# Sequence Changes in a Nanobody against a Motilimonas Single-Stranded DNA-Binding Protein

## Starting design

The target was the single-stranded DNA-binding protein from Motilimonas, possibly one domain of it. Proteins of this family coat and protect exposed single-stranded DNA. The binder was a nanobody of 121 residues. Nothing described here was made or tested in a laboratory: every structure and every effect on binding is a computed prediction.

Target sequence: MNNQVLGCQVNLLGNVVSKQNTVRYFADGKAVLMLDLVVKKSWKTAQGEFKTHDTFVTVRVLDTLAEQLAKRVQAGDALFVQGRLGKYIEAVQCQWADKNKLFWNQVYCSGVVSQIERLKSVSDADYIKLLLQVEQLSLEVNLRGKTAELMLDKLTEQQSLLVEGALGSKSVKTPQGYERQYWIDGHTCVNFDNS

Starting binder sequence: QVQLQESGGGVVGPGGSLRLACAFSGRTEGIQIEAWFRQTPGEERDFVAAIYRLNGFTSYGDFVEGRFTITRDNAKNTVNLQMNFLKPEDTADYYCAALVLNTALRAKLYWGQGTQVTVSS

Co-folded model of the target and the binder:
């Protein structure tokens, strides 16, 4: 097994959103299956209200794995997906999990900082928005709380950065329909020198 | 299959501390995520903390608010939950859990039997 982190790795445990489970084929005969997943986060507010946040992702599955999943996958299934972030989540492994309360949303990226905005919230808390260049990908990374405080004076443009956090997403309307866009809510960051 | 055994529960006053431990034994290859959940009577299990086994990254439920820390002892094959500044609201049965890849296409969540934590004046 290759232990190196390449680009932007994601590990997700979520539920299949209905339906497009028909396998399709590229011109060269490779199989492809596109799945939407929802990864949930739940909490109680200070007032005792139960709240939920849903993160929707599109997972692309290829080849034998695509054919195996397409035969049996159903809306509501719990899937554990390990893969890479691109235009889609590119699955490397994907397993059915037992229906459960565990959700997992982890992204782990290494790249080069190309833009840094040092901001303040309305409560005067530090907030950092940056762009991380990972190969051909330009990813927004948002740092808040203690992570922002720790990195405020340490970040410089063109520096290498390792970020671990959670994947965020939104649907954006385009002339061709809706497109899913991703960002990283960074939980930990490490600057390092490239050799 | 994997076996999970919790320890460390007990009774403590508000503001106190407890350390929970979960020992993993049996077939432990394939564990991906090690986690803690808690449950109060009449409620569903609530996520507390988890650690990703490959690289040690952690996740916490929002109610934790920096009070709990999950750590892994690779030599003992245990996961610990250090709980500080305990509040009466933290009273619950605490369960450890492991997400295990059983086959190329199947993952299963295994549960321990639970350990009671009671925070009372």
């Amino acid at each position: 097994m290759n232990n190196q982190v390449l680009g932007c790795q994601v590990n997700l445990l979520g539920n299949v959103v209905s339906k497009q489970n028909t396998v399709r084929y590229f011109a060269d005969g490779k199989a492809v299956l596109m799945l939407d997943l929802v990864v949930k986060k739940s909490w109680k507010t200070a007032q005792g209200e139960f709240k939920t946040h849903d993160t929707f992702v599109t997972v692309r599955v290829l080849d034998t794995l695509a054919e195996q999943l397409a035969k049996r996958v159903q809306a509501g299934d719990a899937l554990f997906v390990q893969g890479r972030l691109g235009k889609y989540i590119e699955a490397v492994q994907c397993q059915w999990a037992d229906k459960n309360k565990l959700f997992w949303n982890q992204v782990y990226c290494s790249g080069v900082v190309s833009q840094i905005e040092r901001l303040k919230s309305v409560s005067d808390a530090d907030y950092i928005k940056l762009l991380l260049q990972v190969e051909q990908l330009s990813l927004e990374v948002n740092l808040r709380g203690k992570t922002a405080e720790l990195m405020l004076d340490k970040l410089t443009e063109q520096q290498s950065l390792l970020v671990e956090g959670a994947l965020g997403s939104k649907s954006v309307k385009t002339p061709q329909g809706y497109e899913r866009q991703y960002w990283i809510d960074g939980h930990t960051c490490v600057n390092f020198d490239n050799s | 299959q994997v076996q999970l055994q919790e320890s460390g529960g007990g009774v403590v006053g508000p503001g106190g501390s407890l350390r929970l431990a979960c020992a993993f034994s049996g077939r432990t290859e394939g564990i991906q995520i090690e986690a803690w959940f808690r449950q109060t009577p009449g409620e569903e299990r609530d996520f507390v903390a988890a650690i990703y086994r490959l690289n040690g990254f952690t996740s916490y439920g929002d109610f934790v608010e920096g009070r709990f820390t999950i750590t892994r002892d690779n030599a003992k094959n245990t996961v610990n939950l250090q709980m500080n500044f305990l509040k009466p609201e933290d009273t619950a049965d605490y369960y450890c859990a492991a997400l295990v890849l059983n086959t190329a296409l199947r993952a299963k969540l295994y549960w321990g039997q639970g350990t009671q934590v009671t925070v009372s004046s």

Residues are numbered sequentially along each chain, not by an antibody scheme. In the model, the binder lay across a largely stranded face of the target. From its CDR1, Gln32 and Ile33 reached the target's Phe80, and Ile33 also met Leu102 and Trp104. From CDR2, Tyr52, Phe57 and Ser59 covered a strip containing the target's Trp104, Gln106 and Tyr108. CDR3 supplied Leu99, Leu101, Leu105 and Leu109, along with Arg106, which formed a salt bridge with the target's Asp98. Framework residues Glu43, Glu44 and Asp62 paired with the target's Lys44, Lys101 and Lys41.

Each trial below was built on the best design so far, called the incumbent, and compared with it.

## Trial 1: Y52S

The change replaced Tyr52 in CDR2. This tyrosine hydrogen-bonded to the target's Asn11 and Gln82 and lay against Asn11, Trp104 and Gln106. I'd call Y52S neutral for binding the target, on the model's evidence, and the incumbent was kept. Ser52 made only slight contact with Trp104 and Gln106. The contacts alone do not explain why losing so much cost so little.

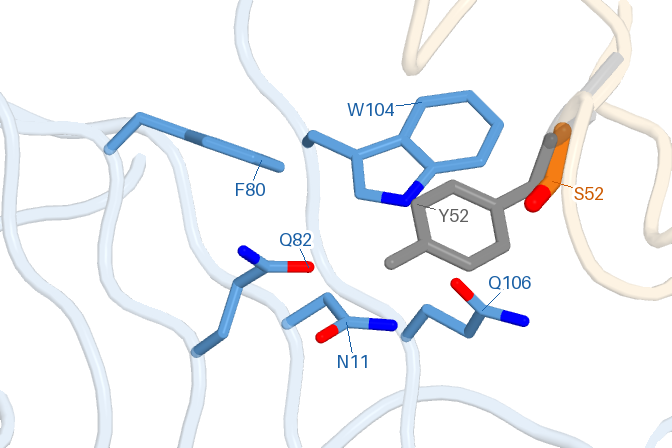
Close-up of Y52S, with the old side chain in gray, the new one in orange and the target's Asn11, Phe80, Gln82, Trp104 and Gln106 in blue. Dashes in these pictures mark polar contacts in a single prediction; a bond that most other predictions lack is treated as absent in the text.

## Trial 2: Y52V/L109I

Two changes came together. Y52V removed the same CDR2 tyrosine, with its hydrogen bonds to the target's Asn11 and Gln82. L109I altered a CDR3 leucine that rested on the target's Asn100 and Leu102. Adding Y52V/L109I to the binder should make binding much weaker, according to the prediction, so the incumbent stayed. The model did not place the variant reliably, and no new contacts can be read from it. Valine cannot form tyrosine's side-chain hydrogen bonds, which may have contributed, but the pair does not separate the two effects.

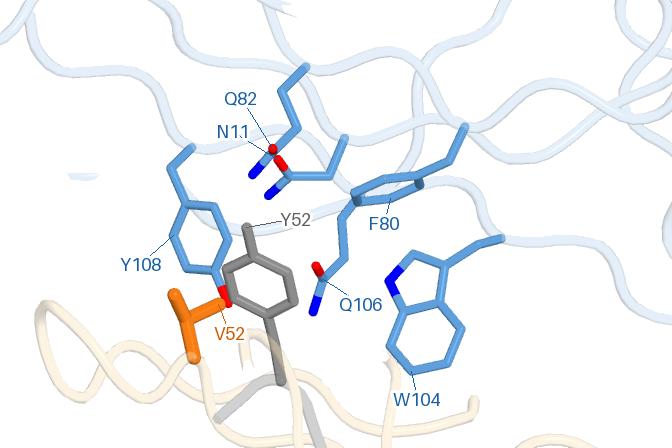
Close-up of Y52V with the target's Asn11, Phe80, Gln82, Trp104, Gln106 and Tyr108.

## Trial 3: L105Q

Leu105, in CDR3, sat against the target's Gln68 and Trp96, while its backbone hydrogen-bonded to the backbone of Trp96. Introduce L105Q and what you get is a large predicted decline in binding; the incumbent was unchanged. The new glutamine had no trustworthy position in the model. The likely reason is polarity: glutamine is a poorer partner than leucine for the large, mostly nonpolar surface of a tryptophan.

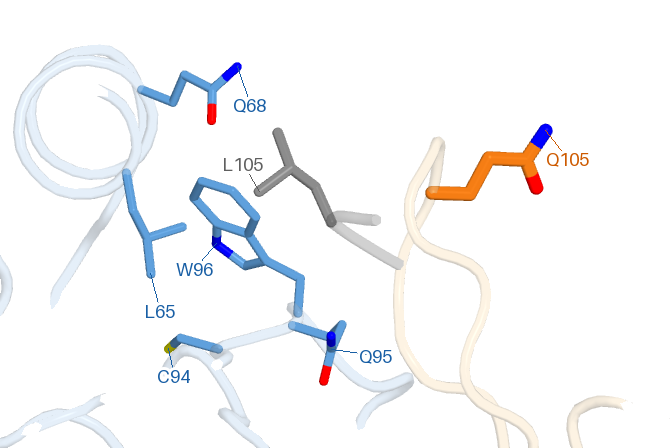
Close-up of L105Q, laid onto the earlier design's pose, with the target's Leu65, Gln68, Cys94, Gln95 and Trp96.

## Trial 4: Y52K/L101I

Y52K put a lysine in place of the CDR2 tyrosine that bonded to the target's Asn11 and Gln82. L101I changed a CDR3 leucine that touched the target's Phe80 and Gln95. Summary line: Y52K/L101I and predicted binding to the target. Direction: downward, by a large margin. The incumbent remained in place. The modelled interface was too uncertain to show what either new residue touched. Lysine brings a positive charge and lacks an aromatic ring, a plausible handicap beside Trp104, though this trial cannot assign the loss to one change.

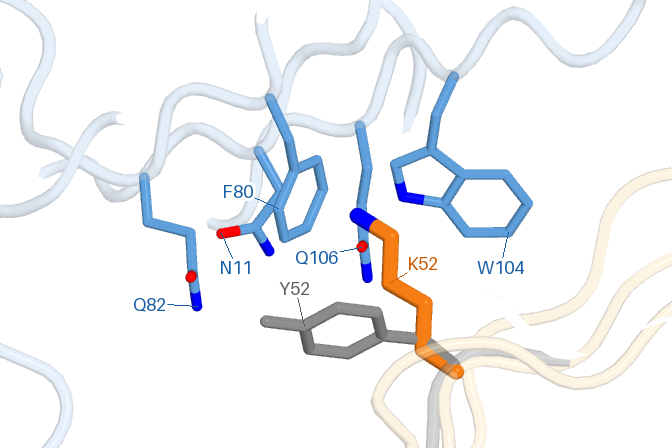
Close-up of Y52K, laid onto the earlier design's pose, with the target's Asn11, Phe80, Gln82, Trp104 and Gln106.

## Trial 5: L99S

Leu99, in CDR3, made nonpolar contact with the target's Phe80. I'd call L99S a clear loser for binding the target, as far as the prediction goes, and the incumbent carried on. No dependable contacts could be assigned to Ser99. Serine is smaller and more polar than leucine, so it probably left Phe80 without a nonpolar partner at this point.

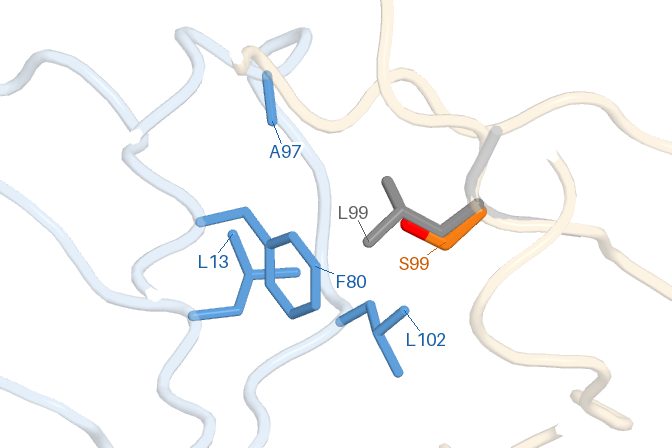
Close-up of L99S, laid onto the earlier design's pose, with the target's Leu13, Phe80, Ala97 and Leu102.

## Trial 6: L101Y/L109Y

Both changes exchanged a CDR3 leucine for tyrosine. Leu101 touched the target's Phe80 and Gln95; Leu109 touched Asn100 and Leu102. Adding L101Y/L109Y to the binder should make binding weaker, the model indicated, and the incumbent was retained. Tyr101 kept Gln95 but lost Phe80, while Tyr109 kept both earlier partners and added Asp98. Elsewhere, the binder lost the Glu44 salt bridge with Lys101, the Tyr52 hydrogen bond to Gln82 and the Ala104 backbone hydrogen bond to Gln95. The bulk of two added rings may have disturbed these neighbors; which ring mattered more is unknown.

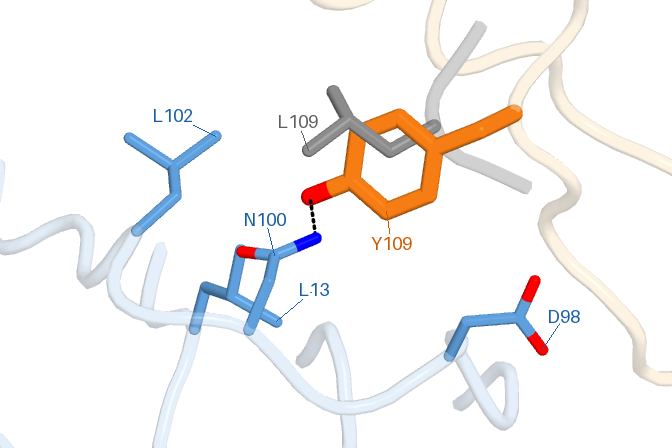
Close-up of L109Y with the target's Leu13, Asp98, Asn100 and Leu102.

## Trial 7: Q32D/L109S

Q32D changed a CDR1 glutamine that lay against the target's Phe80. L109S changed the CDR3 leucine beside Asn100 and Leu102. Introduce Q32D/L109S and what you get is a steep decline in predicted binding, so the incumbent held. The variant's interface could not be modelled with any assurance. One change added a negative charge near an aromatic residue and the other removed a nonpolar side chain near Leu102. Either could plausibly hurt, and the trial does not tell them apart.

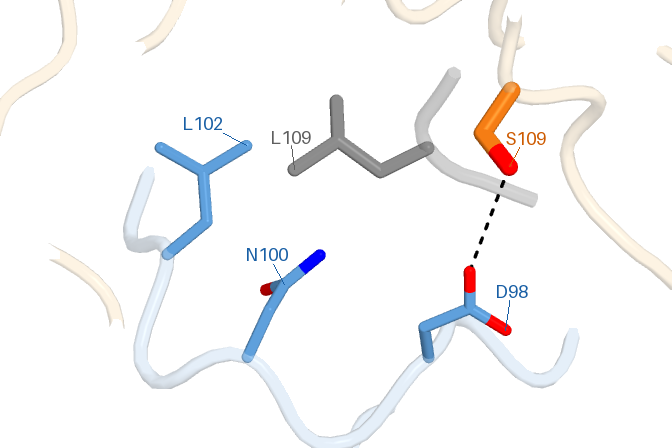
Close-up of L109S with the target's Asp98, Asn100 and Leu102.

## Trial 8: L105S/K108R

L105S again replaced the CDR3 leucine that met the target's Gln68 and Trp96. K108R altered a neighboring lysine that made only marginal contact with Asp98. Summary line: L105S/K108R and expected binding to the target. Direction: sharply downward. The incumbent was not replaced. The new side chains' positions were unclear. Since K108R preserved the positive charge, the loss of leucine's nonpolar bulk is the likelier cause, but the pairing leaves that unproven.

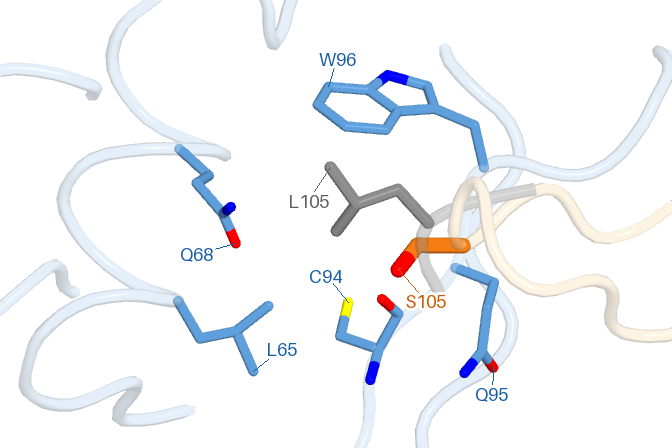
Close-up of L105S, laid onto the earlier design's pose, with the target's Leu65, Gln68, Cys94, Gln95 and Trp96.

## Trial 9: A107S/L109F

Ala107, in CDR3, shared a backbone-to-backbone hydrogen bond with the target's Trp96 and touched Ala97. Leu109 rested on Asn100 and Leu102. The changes gave serine at the first position and phenylalanine at the second. I'd call A107S/L109F a heavy loser for binding the target, in prediction only, and the incumbent stood. The model offered no firm view of the new contacts. Phenylalanine is nonpolar like leucine but larger, so size may have been the difficulty at 109; a contribution from Ser107 cannot be excluded.

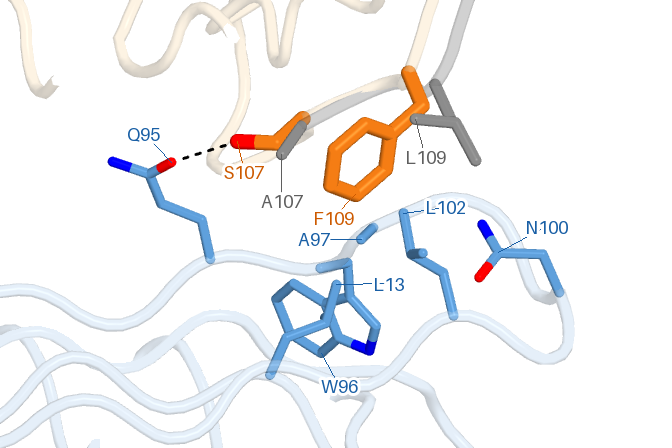
Close-up of A107S and L109F with the target's Leu13, Gln95, Trp96, Ala97, Asn100 and Leu102.

## Trial 10: T58M/R106F

Thr58, in CDR2, had only light contact with the target's Trp104. Arg106, in CDR3, formed a salt bridge with Asp98. T58M and R106F replaced both with nonpolar side chains. Adding T58M/R106F to the binder should make binding far weaker, by the model's estimate, and the incumbent was left as it was. Where the new residues would settle was unresolved. Phenylalanine has no charge with which to pair with Asp98, which may explain part of the loss.

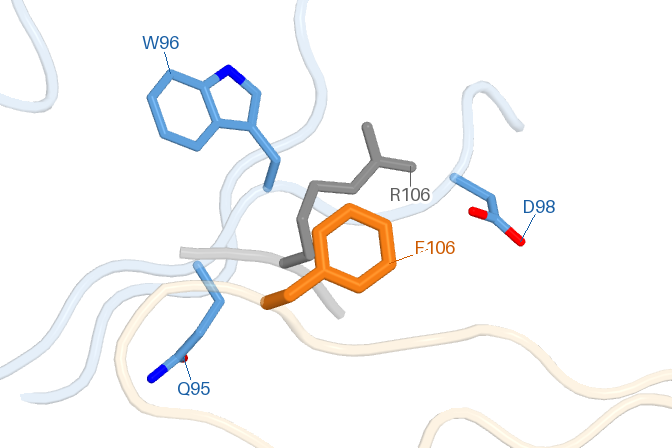
Close-up of R106F with the target's Gln95, Trp96 and Asp98.

## Trial 11: F57A

Phe57, in CDR2, lay against the target's Gln106, Tyr108 and Glu164. F57A cut this large ring back to a single methyl group. Introduce F57A and what you get is a predicted improvement in binding, and the change was carried forward into a new incumbent. Ala57 still touched Gln106 and Glu164 but no longer reached Tyr108. The smaller side chain probably suited this mostly polar spot better than a bulky aromatic one.

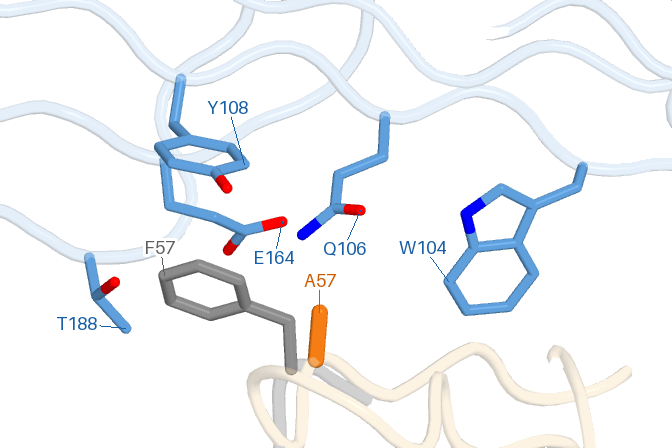
Close-up of F57A with the target's Trp104, Gln106, Tyr108, Glu164 and Thr188.

## Trial 12: R106Y/L109H

In the new incumbent, Arg106 lay against the target's Trp96, and Leu109 still met Asn100 and Leu102. The changes introduced tyrosine and histidine. Summary line: R106Y/L109H and modelled binding to the target. Direction: strongly downward. The F57A design remained the incumbent. Tyr106 gained a hydrogen bond to Arg72 and kept Trp96. His109 moved to Ala97 and Asp98, with its side chain bonding to the Asp98 backbone. Contacts from Phe37 to Lys101 and Ala57 to Gln106 disappeared, as did the Glu44 salt bridge with Lys101. The new hydrogen bonds evidently did not compensate; losing leucine's nonpolar contact with Leu102 may be one reason.

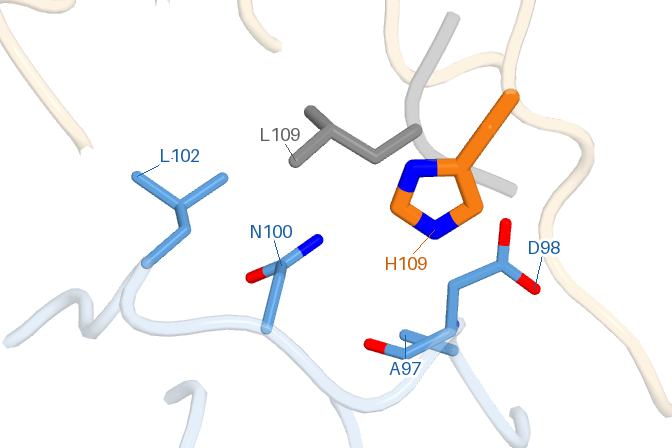
Close-up of L109H with the target's Ala97, Asp98, Asn100 and Leu102.

## Trial 13: L109I

This trial changed Leu109 alone, the residue resting on the target's Asn100 and Leu102. I'd call L109I a loser for binding the target, if the prediction holds, and the incumbent was kept. Ile109 gained a backbone hydrogen bond to Asp98 and stayed against Asn100, but its contact with Leu102 was gone. Isoleucine is as nonpolar as leucine, so the difference in side-chain shape is the likely cause.

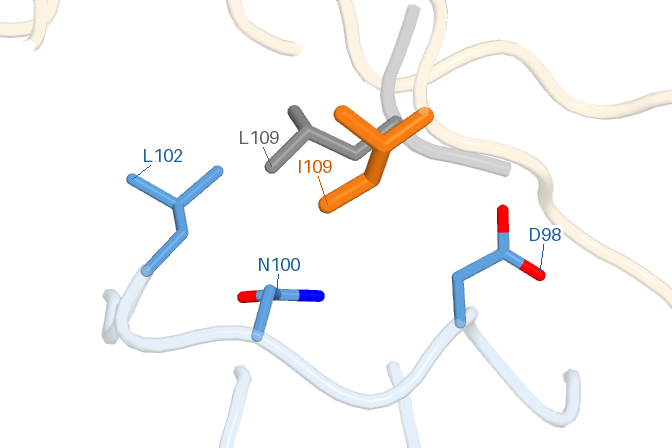
Close-up of L109I with the target's Asp98, Asn100 and Leu102.

## Trial 14: L101F

Leu101 touched the target's Phe80 and Gln95. L101F put an aromatic ring there. Adding L101F to the binder should make binding much weaker, the computation suggested, and the incumbent did not change. Phe101 kept both partners and added Gln82, and Arg106 gained a backbone hydrogen bond to Gln95. Against that, Leu99 lost Phe80, Ala104 lost its backbone hydrogen bond to Gln95, and Leu109 lost Leu102. The larger ring probably crowded the neighboring CDR3 residues.

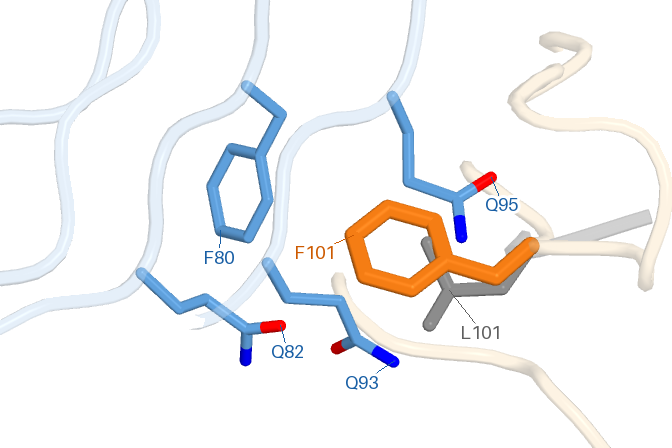
Close-up of L101F with the target's Phe80, Gln82, Gln93 and Gln95.

## Trial 15: S59G

Ser59, in CDR2, sat against the target's Trp104. S59G removed its side chain. Introduce S59G and what you get is a decline in predicted binding, and the incumbent stayed. Gly59 kept only a trace of contact with Trp104. The small serine side chain was probably contributing useful contact with the tryptophan.

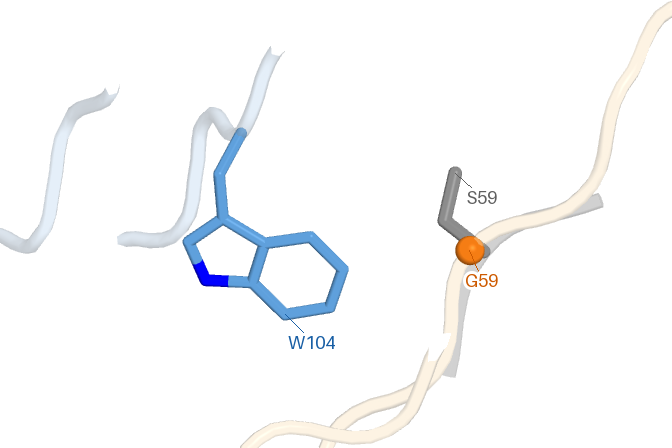
Close-up of S59G with the target's Trp104.

## Trial 16: L101I/R106E

Leu101 touched the target's Phe80 and Gln95, and Arg106 lay against Trp96. L101I made a subtle change of shape, while R106E reversed a charge. Summary line: L101I/R106E and predicted binding to the target. Direction: upward. Both changes were carried forward with F57A, giving a new incumbent. Ile101 kept both of its partners. Glu106 formed a salt bridge with Arg72, although the Glu44 salt bridge with Lys101 was lost. The attraction between Glu106 and Arg72 is a reasonable explanation, but the gain belongs to the pair.

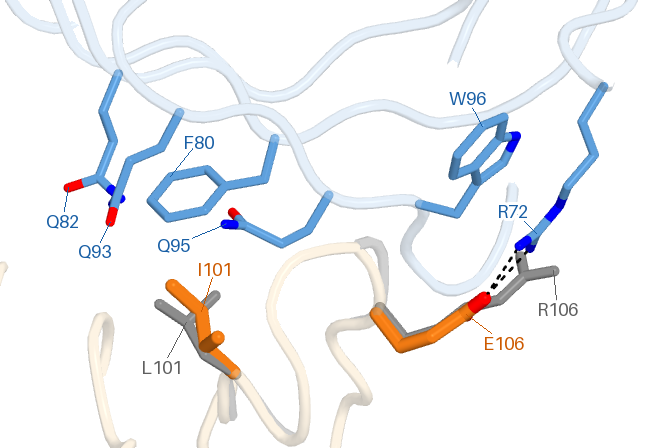
Close-up of L101I and R106E with the target's Arg72, Phe80, Gln82, Gln93, Gln95 and Trp96.

## Trial 17: L99F

Leu99 met the target's Phe80, and L99F enlarged it to an aromatic residue. I'd call L99F neutral for binding the target, on computed grounds, and the incumbent was retained. Phe99 kept Phe80 and added Leu13, Ala97 and Leu102. Meanwhile, Leu109 exchanged its contact with Lys101 for one with Asn100. Phenylalanine preserved the nonpolar character of the position, but the contacts do not show why the extra ones brought no gain.

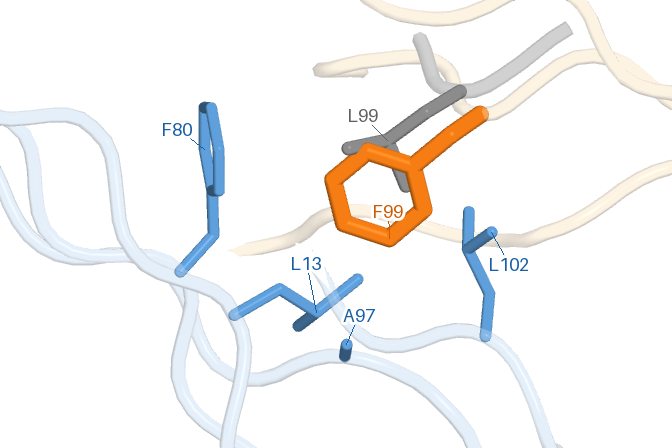
Close-up of L99F with the target's Leu13, Phe80, Ala97 and Leu102.

## Trial 18: N55S/L105N

Asn55, in CDR2, hydrogen-bonded to the target's Gln106 and touched Tyr108. Leu105 met Gln68 and Trp96 and shared a backbone hydrogen bond with the latter. Adding N55S/L105N to the binder should make binding much weaker, in the model's view, so the incumbent stood. Ser55 kept the bond to Gln106 but lost Tyr108. Asn105 kept Trp96 and the backbone bond but lost Gln68, while Ala107 gained contact with Ala97 and a backbone hydrogen bond with Asp98. Asparagine's polarity is a likely handicap beside Trp96, though N55S may have contributed.

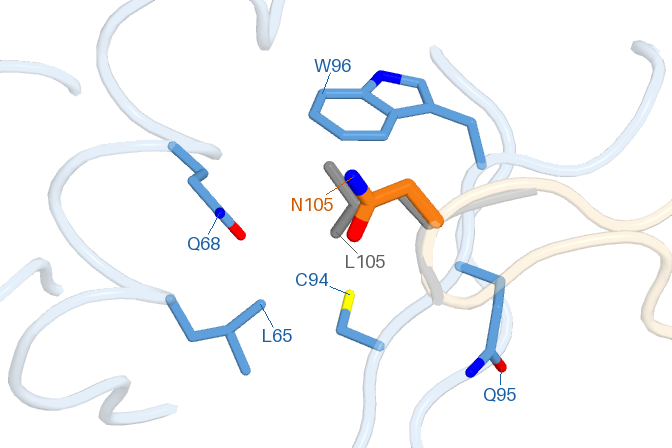
Close-up of L105N with the target's Leu65, Gln68, Cys94, Gln95 and Trp96.

## Final design

The best design overall was the incumbent from trial 16, which carries F57A, L101I and R106E. Its predicted binding was far better than that of the starting design.

Final binder sequence: QVQLQESGGGVVGPGGSLRLACAFSGRTEGIQIEAWFRQTPGEERDFVAAIYRLNGATSYGDFVEGRFTITRDNAKNTVNLQMNFLKPEDTADYYCAALVINTALEAKLYWGQGTQVTVSS

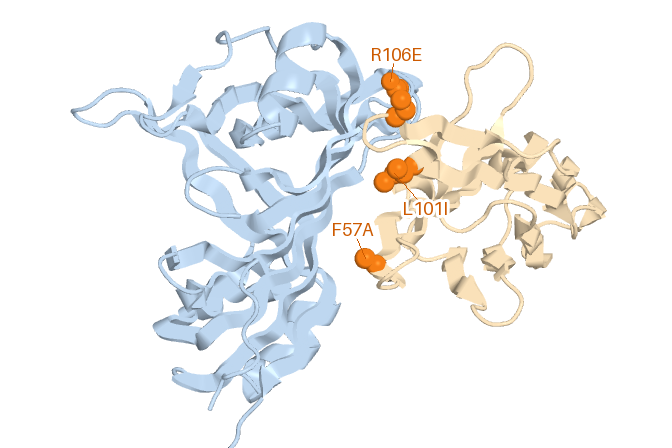
The whole final complex, with the target in pale blue, the binder in pale orange and the side chains that differ from the start as orange spheres.

## What this target wants from a binder

The predictions favor a nonpolar CDR3 whose side chains are closely matched in size and shape to the target's surface. Position 105 carries much of the interface beside the target's Trp96 and favors leucine: glutamine alone was heavily penalized, and serine and asparagine fared badly in pairs. Position 99 needs a nonpolar side chain against Phe80, where leucine and phenylalanine were equivalent but serine was not. Position 109 favors leucine near Leu102. Even isoleucine alone was worse, and every other replacement there came in a losing pair.

Position 101 favors a branched aliphatic residue facing Phe80 and Gln95. Isoleucine was part of the best design, while phenylalanine alone was strongly unfavorable. At position 106, glutamate is the best-supported choice because it can pair with the target's Arg72, though its benefit was never separated from that of L101I.

In CDR2, the predictions favor a small residue at 57 and serine rather than glycine at 59, beside Trp104. Position 52 is less clear: serine matched tyrosine, while valine and lysine appeared only in losing pairs. The acidic framework residues Glu43 and Asp62 face target lysines and are sensible to keep, although neither was varied. The main things to avoid are polar replacements at 99 and 105, and added bulk at 101.